Antibody substitutions against fluorescence recovery protein

The target is fluorescence recovery protein from Pseudomonadota: MHDLKWSAAEKKLAHHVFEAALTTELAEIMADFKARAAAITQPQEIWPLQEYLARKQREIDRKYDYRYSQLLFVFGQLIREERVQEAQLAGLSEEKLGYIRRSASL

The starting antibody Fv, numbered sequentially along each chain, is: VH: EVQLVESGGGLVQPGGSLRLSCAASGFALIAYSIHWVRKAPGKGLEWVARINTFRGIIRYADSVKGRFTISADTSKNTAYLQMNSLRAEDTAVYYCSRSIRPDVRVPAYWGQGTLVTVSS VL: DIQMTQSPSSLSASVGDRVTITCRASQDIRKWLAWYQEKPGKAPKLLIYSADTLQSGVPSRFSGSRSGTDFTLTISSLQPEDFATYYCQQGKDKILTFGQGTKVEIK

The two are predicted to dock like this:
Amino acid sequence: MHDLKWSAAEKKLAHHVFEAALTTELAEIMADFKARAAAITQPQEIWPLQEYLARKQREIDRKYDYRYSQLLFVFGQLIREERVQEAQLAGLSEEKLGYIRRSASL
Amino acid sequence: EVQLVESGGGLVQPGGSLRLSCAASGFALIAYSIHWVRKAPGKGLEWVARINTFRGIIRYADSVKGRFTISADTSKNTAYLQMNSLRAEDTAVYYCSRSIRPDVRVPAYWGQGTLVTVSS
Amino acid sequence: DIQMTQSPSSLSASVGDRVTITCRASQDIRKWLAWYQEKPGKAPKLLIYSADTLQSGVPSRFSGSRSGTDFTLTISSLQPEDFATYYCQQGKDKILTFGQGTKVEIK
Repeated sequence: MHDLKWSAAEKKLAHHVFEAALTTELAEIMADFKARAAAITQPQEIWPLQEYLARKQREIDRKYDYRYSQLLFVFGQLIREERVQEAQLAGLSEEKLGYIRRSASL
Repeated sequence: EVQLVESGGGLVQPGGSLRLSCAASGFALIAYSIHWVRKAPGKGLEWVARINTFRGIIRYADSVKGRFTISADTSKNTAYLQMNSLRAEDTAVYYCSRSIRPDVRVPAYWGQGTLVTVSS
Repeated sequence: DIQMTQSPSSLSASVGDRVTITCRASQDIRKWLAWYQEKPGKAPKLLIYSADTLQSGVPSRFSGSRSGTDFTLTISSLQPEDFATYYCQQGKDKILTFGQGTKVEIK
């Protein structure tokens, strides 16, 4: 995977799909945080919410790794999670799509 | 703190319709995949359907395609299962379940279920 | 559809026994298998996902393993609260399937 070439069109597509997935997941986390915050009734329950946000930040930072050596694995994970559909990546080469499909199966 | 409460089960005649509800609390339903899973008398667990409304993903088991419709109302934090053209073999306890975050295909947190009986 | 075949369908065991339950997939499902515990009148409980990852709050006496398309749930020392029915579930496909269940009864 480190040897695969990315055209300018492929880079633009990958960036667009990656950023859209990230934006959507952050919106989901924000909605989930609001629901969790609305459900607490005691002051000490705010500390578990802080821990929740810290955990989500680490998960996002680890998952959304925009290095070209990692992008095929990132898209595989996002397809497995159903955050990205393969059709959104149709502008990538068939070789890259093949690696992404195999990664999504891992 | 995570809670899922199913309702809407009951007795219905074959060919009839019923709508199940899954009220969620302690999390935003739209941020997760919600599943319906059923257990018929004397049988094992059977997956029925799943939804993630934010991503626009819906999946059904072949046994219910065209008869059942899963949906969600984000303003009420509630998922639904509309069951039409009901058959005797649809008799079961119906559970709703929330996935684990990393894997939409793992029902992890479950309600206590609601009984649907399809009988003349 | 991917079929999941559990064995045995039932077993009798004593408190303290090592119990193993097997689930075979009809095709390669990689690591995408989960295990559930079900007790009468109660909702299923997730024990293990991704073949061998223990769900939070599940006792360490439960473990999972994979060899090809064969998956094993092991209870290293059976406790009174472990008498239940156990299901495997594949999550490789867009649709999910469960095994038929294995009932663990007191001897």

All structures and binding effects here are computational predictions, and none comes from an experiment.

With the starting Fv as the template, what do VH V104Y in CDR-H3 and VL G91T in CDR-L3 do together?

Result: The pair is predicted to be deleterious. V104 rests against target E82, whereas tyrosine contacts E81 and R83, hydrogen bonding to the latter. VL T91 keeps glycine's backbone hydrogen bond to target R80. These contacts do not clearly explain the decline, and the template stays.

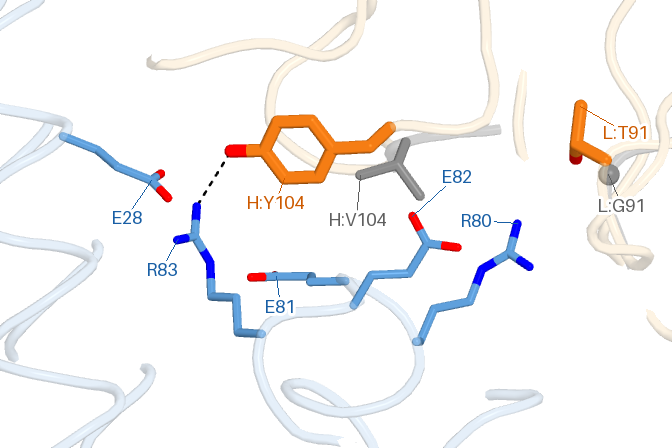
VH V104Y/VL G91T near target R80 to R83, with old side chains gray, new ones orange and target residues blue. Only one of the repeated predictions is pictured each time, with dashes for its possible hydrogen bonds; the text counts only contacts that most of the models share.

What is the effect of VH A28S in CDR-H1?

Result: It is predicted to be neutral and is not adopted. Like alanine, serine sits against target A31 and D32, with a backbone hydrogen bond to D32. The site apparently has room for a hydroxyl but gains nothing from it.

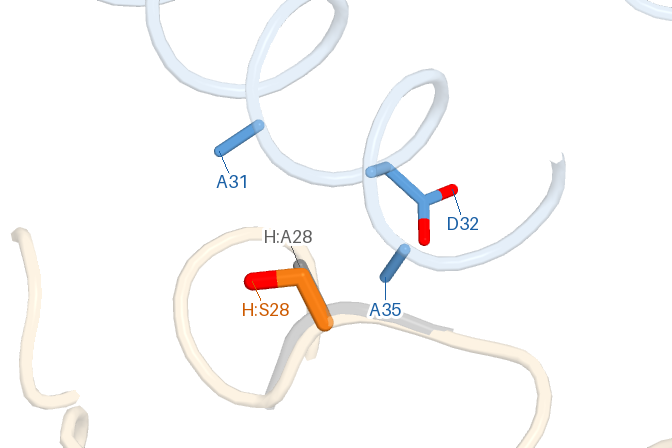
VH A28S beside target A31, D32 and A35.

How does VH A28R/R105E, spanning CDR-H1 and CDR-H3, compare with the template?

Result: This design is predicted to be strongly deleterious, and no reliable complex is modelled. In the template, VH R105 forms a salt bridge with target E82 and a hydrogen bond to the R80 backbone. Glutamate could repel E82, while arginine could crowd the site of VH A28. Either might be responsible.

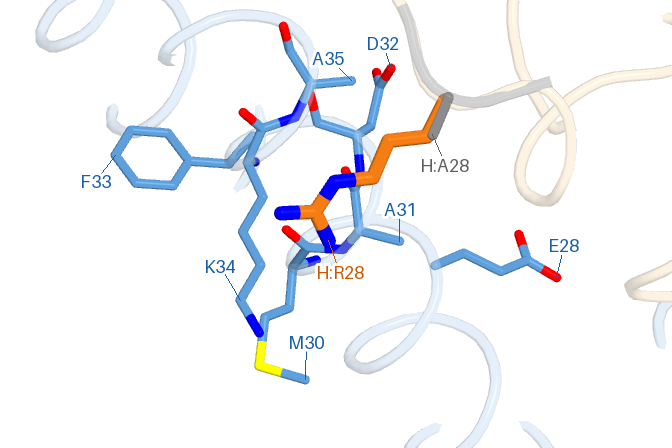
VH A28R overlaid on the template's pose, near target A31, D32 and A35.

What follows from the charge reversal VH R55D in CDR-H2?

Result: A strongly deleterious effect is predicted, and the Fv cannot be placed with confidence. R55 forms a salt bridge with target E28 and lies along R83 despite their shared charge. Aspartate probably lacks the reach for that packing and brings negative charge toward E28.

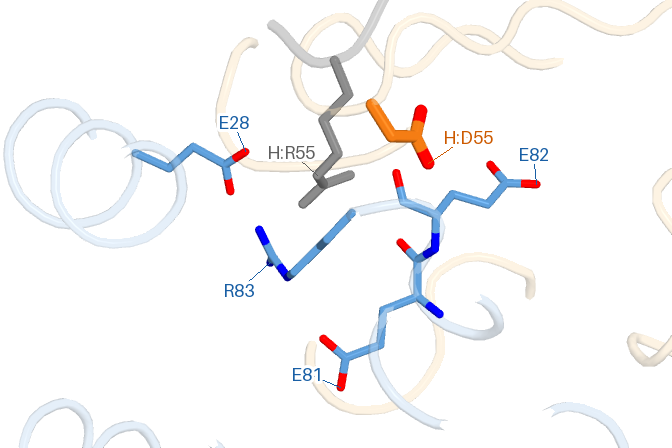
VH R55D overlaid on the template's pose, near target E28 and E81 to R83.

How does VH F27R in CDR-H1 fare?

Result: The substitution is predicted to be neutral, so the template stays. Phenylalanine only grazes target D32 and A35. Arginine lies against target R36, a like charge, and VH Y32 loses its hydrogen bond to R36 while VH R98 is no longer close to it. Gains and losses may cancel.

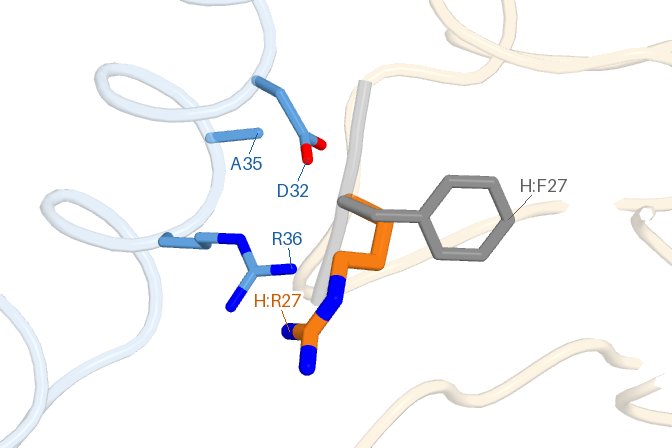
VH F27R near target D32, A35 and R36.

What happens with VH Y32W/V104I, in CDR-H1 and CDR-H3?

Result: Together they are predicted to be neutral and are not kept. Tryptophan preserves tyrosine's packing and hydrogen bond with target D32 but drops the bond to R36. Isoleucine contacts target E82 as valine does. New polar contacts elsewhere, including a salt bridge from VH R59 to E82, bring no net benefit.

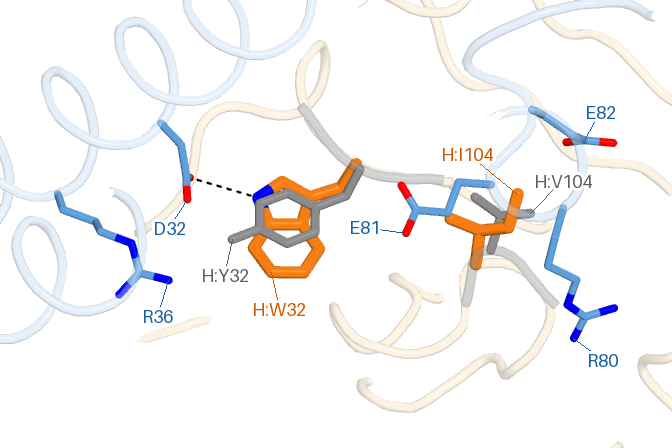
VH Y32W/V104I with target D32, R36 and E82.

What comes of combining VH F54M in CDR-H2 with VL K31R/G91D in CDR-L1 and CDR-L3?

Result: The combination is predicted to be beneficial and becomes the template. VH M54 retains contact with target A27 and E28 but gives up T24. VL R31 hydrogen bonds to the backbone of target L106, which lysine only brushes. VL D91 keeps the backbone bond to target R80 and adds a salt bridge, while VH D103 loses its own bridge to R80. An acid suits this basic partner, though no single substitution can be credited.

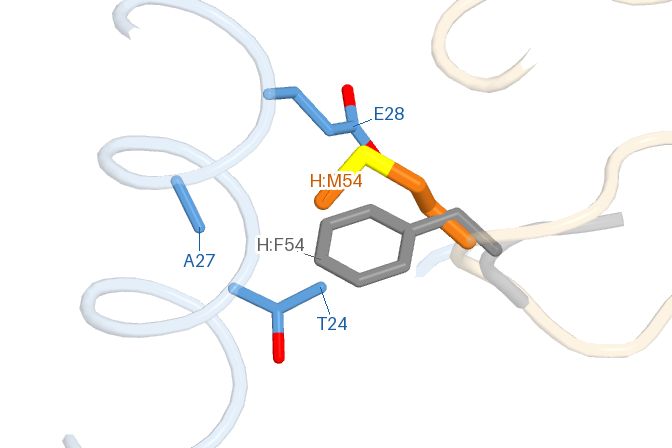
VH F54M beside target T24, A27 and E28.

What does VH A28R do by itself on this template?

Result: It is predicted to be strongly deleterious, leaving no dependable binding pose. Alanine fits closely against the target helix at A31 and D32. Since serine is tolerated, bulk is the likely problem, even with an acidic residue nearby. This substitution could also suffice to explain the outcome of VH A28R/R105E.

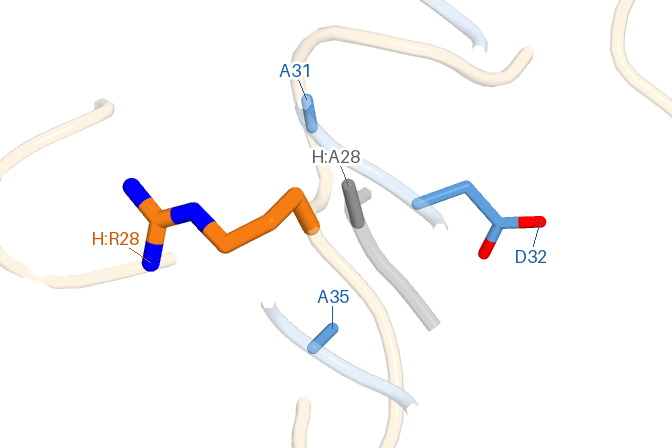
VH A28R near target A31, D32 and A35.

What is the effect of reversing a CDR-H3 charge with VH R101D?

Result: The change is predicted to be beneficial and is carried forward. Although R101 pairs with target E25 and E28 in the starting model, it has no persistent target contact in the template, and neither does aspartate. Direct contacts therefore do not explain the gain. Loop shape or longer-range electrostatics might.

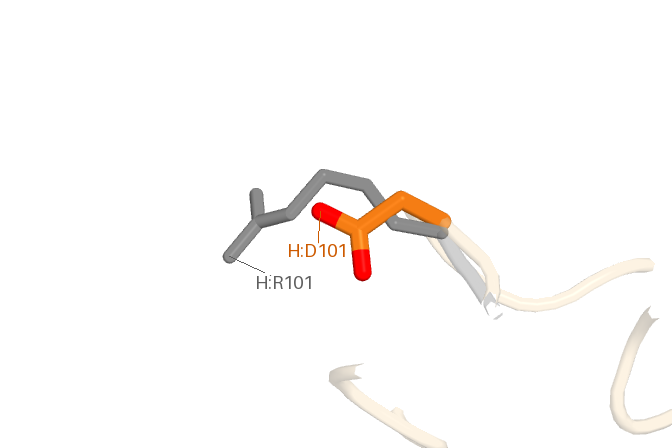
VH R101D, with no target residue close enough to be drawn.

How does the design fare with VH R55Q/I57V in CDR-H2 and VL R30N in CDR-L1?

Result: The prediction is strongly deleterious, with no trustworthy pose. In the template, VH R55 bridges to target E28 and hydrogen bonds to the E81 backbone, VH I57 contacts E82, and VL R30 skims S105 and L106. Losing the R55 charge is a plausible cause, but the other substitutions may contribute.

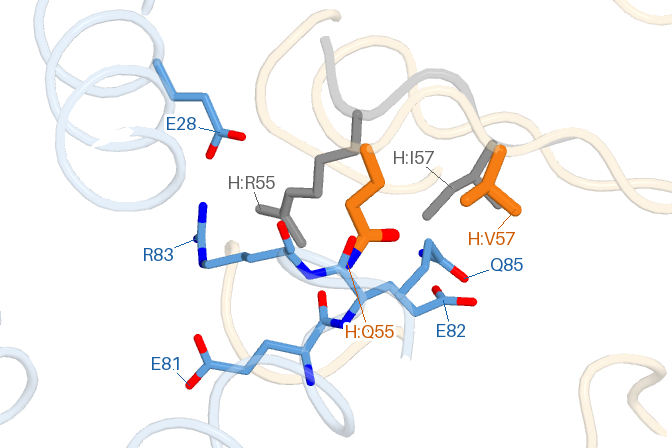
VH R55Q/I57V overlaid on the template's pose, near target E28, E82 and R83.

What if two CDR-H3 charges trade places in VH D103R/R105D?

Result: The swap is predicted to be strongly deleterious, and the complex becomes uncertain. VH D103 now forms salt bridges with target K63 and R83, despite acidic neighbors, and VH R105 pairs with E82. The swap preserves net charge but would confront these partners with like charges, suggesting that placement matters.

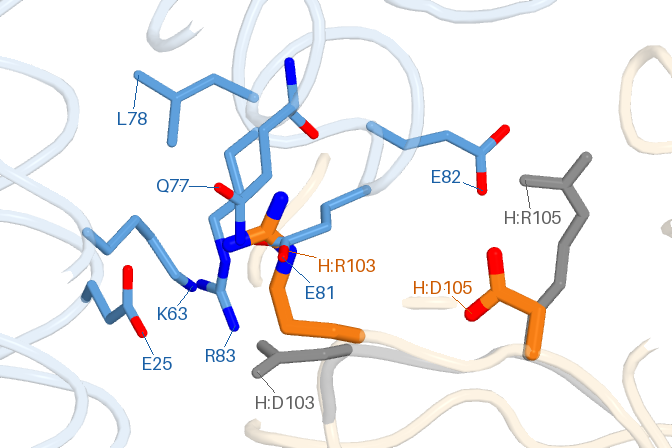
VH D103R/R105D overlaid on the template's pose, near target K63, E82 and R83.

What do VH R55Q/P102A, in CDR-H2 and CDR-H3, do alongside the reversion VL R31K?

Result: This set is predicted to be deleterious. VH Q55 makes only glancing contact with target E28 and E81 to R83, losing arginine's salt bridge and hydrogen bond. VH A102, like proline, hardly engages the target, and neither residue at VL 31 holds a lasting contact here. Position 55 is the likeliest cause, though it is not isolated.

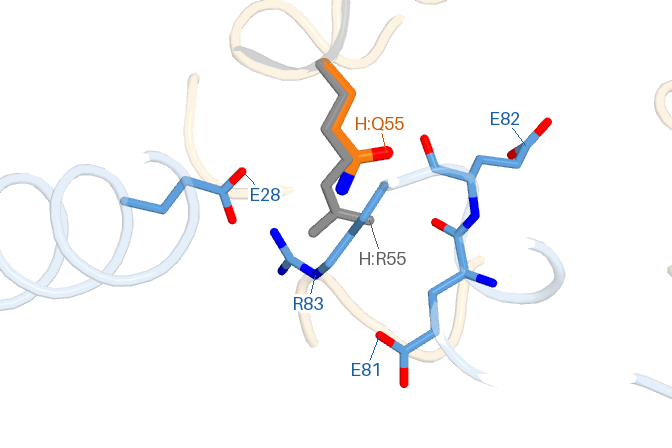
VH R55Q near target E28 and E81 to R83.

How does VH A28S behave when paired with VL W32D in CDR-L1?

Result: A strongly deleterious outcome is predicted. VH S28 again preserves alanine's contacts. VL W32 lies against target R80 and S105, but aspartate engages neither, and VL D91 loses both its bonds to R80. New contacts at target I79 and E82 do not compensate. As A28S alone is neutral on the starting Fv, losing the aromatic ring probably does the damage.

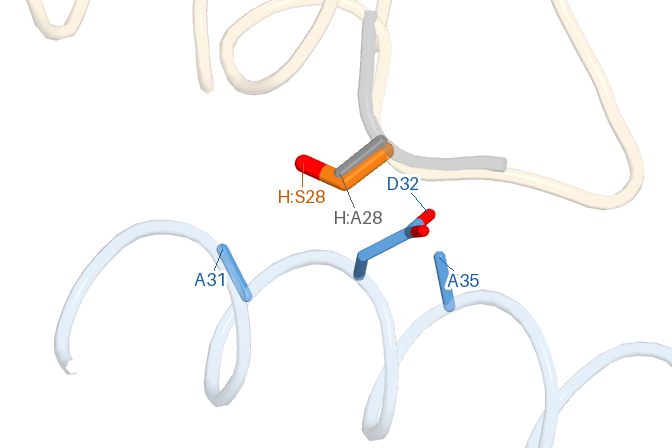
VH A28S beside target A31, D32 and A35.

What does an extra arginine in CDR-H2, VH N52R, do?

Result: It is predicted to be strongly deleterious. Asparagine has no regular target contact, while arginine gains a salt bridge with target E28 but approaches the like-charged R83. Meanwhile VH R55 loses its hydrogen bond to E81, VH R105 its bridge to E82, and VL D91 its backbone bond to R80. The new ion pair seems to come at the expense of the existing network.

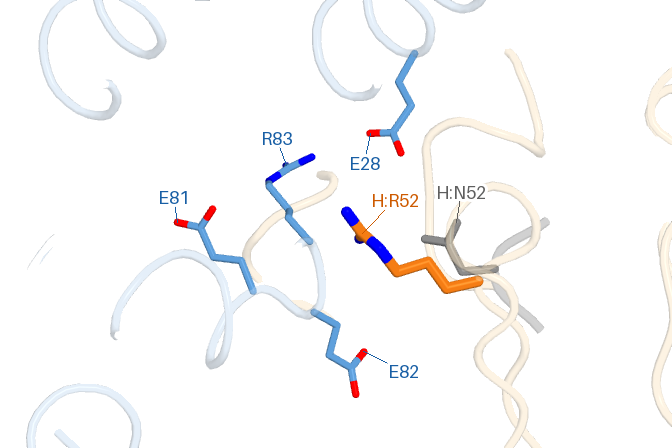
VH N52R near target E28 and E81 to R83.

How does VH A31R/I57L, in CDR-H1 and CDR-H2, compare?

Result: The pair is predicted to be strongly deleterious. VH A31 contacts target E28, whereas arginine lies against target A31 and D32, and VH A28 loses its packing and hydrogen bond there. Leucine keeps isoleucine's contact with target E82. Displacement of CDR-H1 by arginine is a reasonable inference, although leucine is not tested separately.

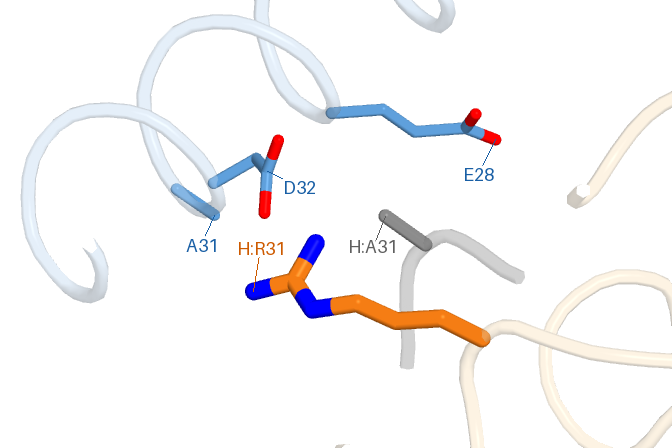
VH A31R near target E28, A31 and D32.

What happens with VH P102S in CDR-H3 and VL K92H in CDR-L3?

Result: These substitutions are predicted to be beneficial and enter the template. Proline is only in light contact with the target, but serine hydrogen bonds to target K56 and, through its backbone, to R83. VL H92 loosens lysine's contact with target L106. The small polar serine plausibly suits its basic neighbors, but the gain belongs to the pair.

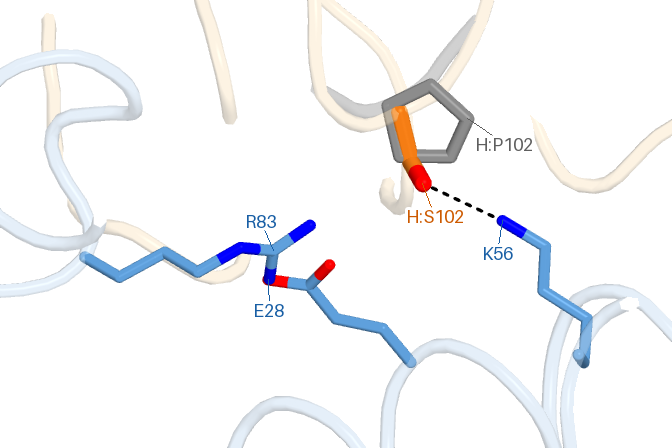
VH P102S near target E28, K56 and R83.

What is the effect of VH G26D/R55I, in CDR-H1 and CDR-H2?

Result: The design is predicted to be strongly deleterious and yields no convincing pose. VH G26 lies at the fringe, near target R36 and A39. Isoleucine cannot supply the side-chain bonds of VH R55 to target E28 and E81. Every design replacing R55 fares worse, which points to that loss, although G26D may contribute.

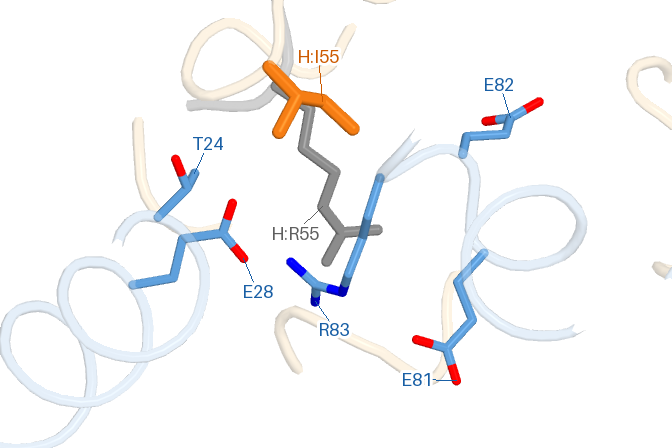
VH R55I overlaid on the template's pose, near target E28, E81 and R83.

The best design overall carries VH F54M/R101D/P102S and VL K31R/G91D/K92H. It is predicted to be a large improvement over the starting Fv, with a confidently modelled interface.

Its sequence is: VH: EVQLVESGGGLVQPGGSLRLSCAASGFALIAYSIHWVRKAPGKGLEWVARINTMRGIIRYADSVKGRFTISADTSKNTAYLQMNSLRAEDTAVYYCSRSIDSDVRVPAYWGQGTLVTVSS VL: DIQMTQSPSSLSASVGDRVTITCRASQDIRRWLAWYQEKPGKAPKLLIYSADTLQSGVPSRFSGSRSGTDFTLTISSLQPEDFATYYCQQDHDKILTFGQGTKVEIK

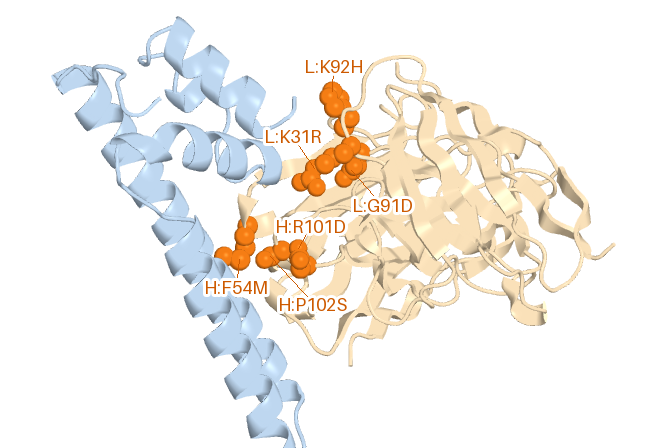
The whole final complex, with the target pale blue, the Fv pale orange and side chains that differ from the start shown as orange spheres.

Along the target helix bearing E28, A31 and D32, the predictions favor small residues at VH 28, where alanine or serine fits, and alanine at VH 31. An aromatic hydrogen bond donor at VH 32 serves target D32, and methionine at VH 54 covers A27 and E28.

Around target R80 to R83, they favor precisely placed charges: VH R55 reaching E28 and the E81 backbone, VH R50 and R105 facing E82, VH D103 facing K63 and R83, and VL D91 facing R80. VL W32 provides a broad ring against target R80 and S105, VH I57 adds packing at E82, and VH S102 offers hydrogen bonds to K56 and R83. Aspartate is preferred to arginine at VH 101, for reasons the contacts leave open.

The predictions argue against replacing VH R55 or VL W32, swapping the charges at VH 103 and 105, or introducing arginine at VH 28, 52 and probably 31. A nearby acid on the target is not enough to justify a long basic side chain if it disturbs the contacts already in place.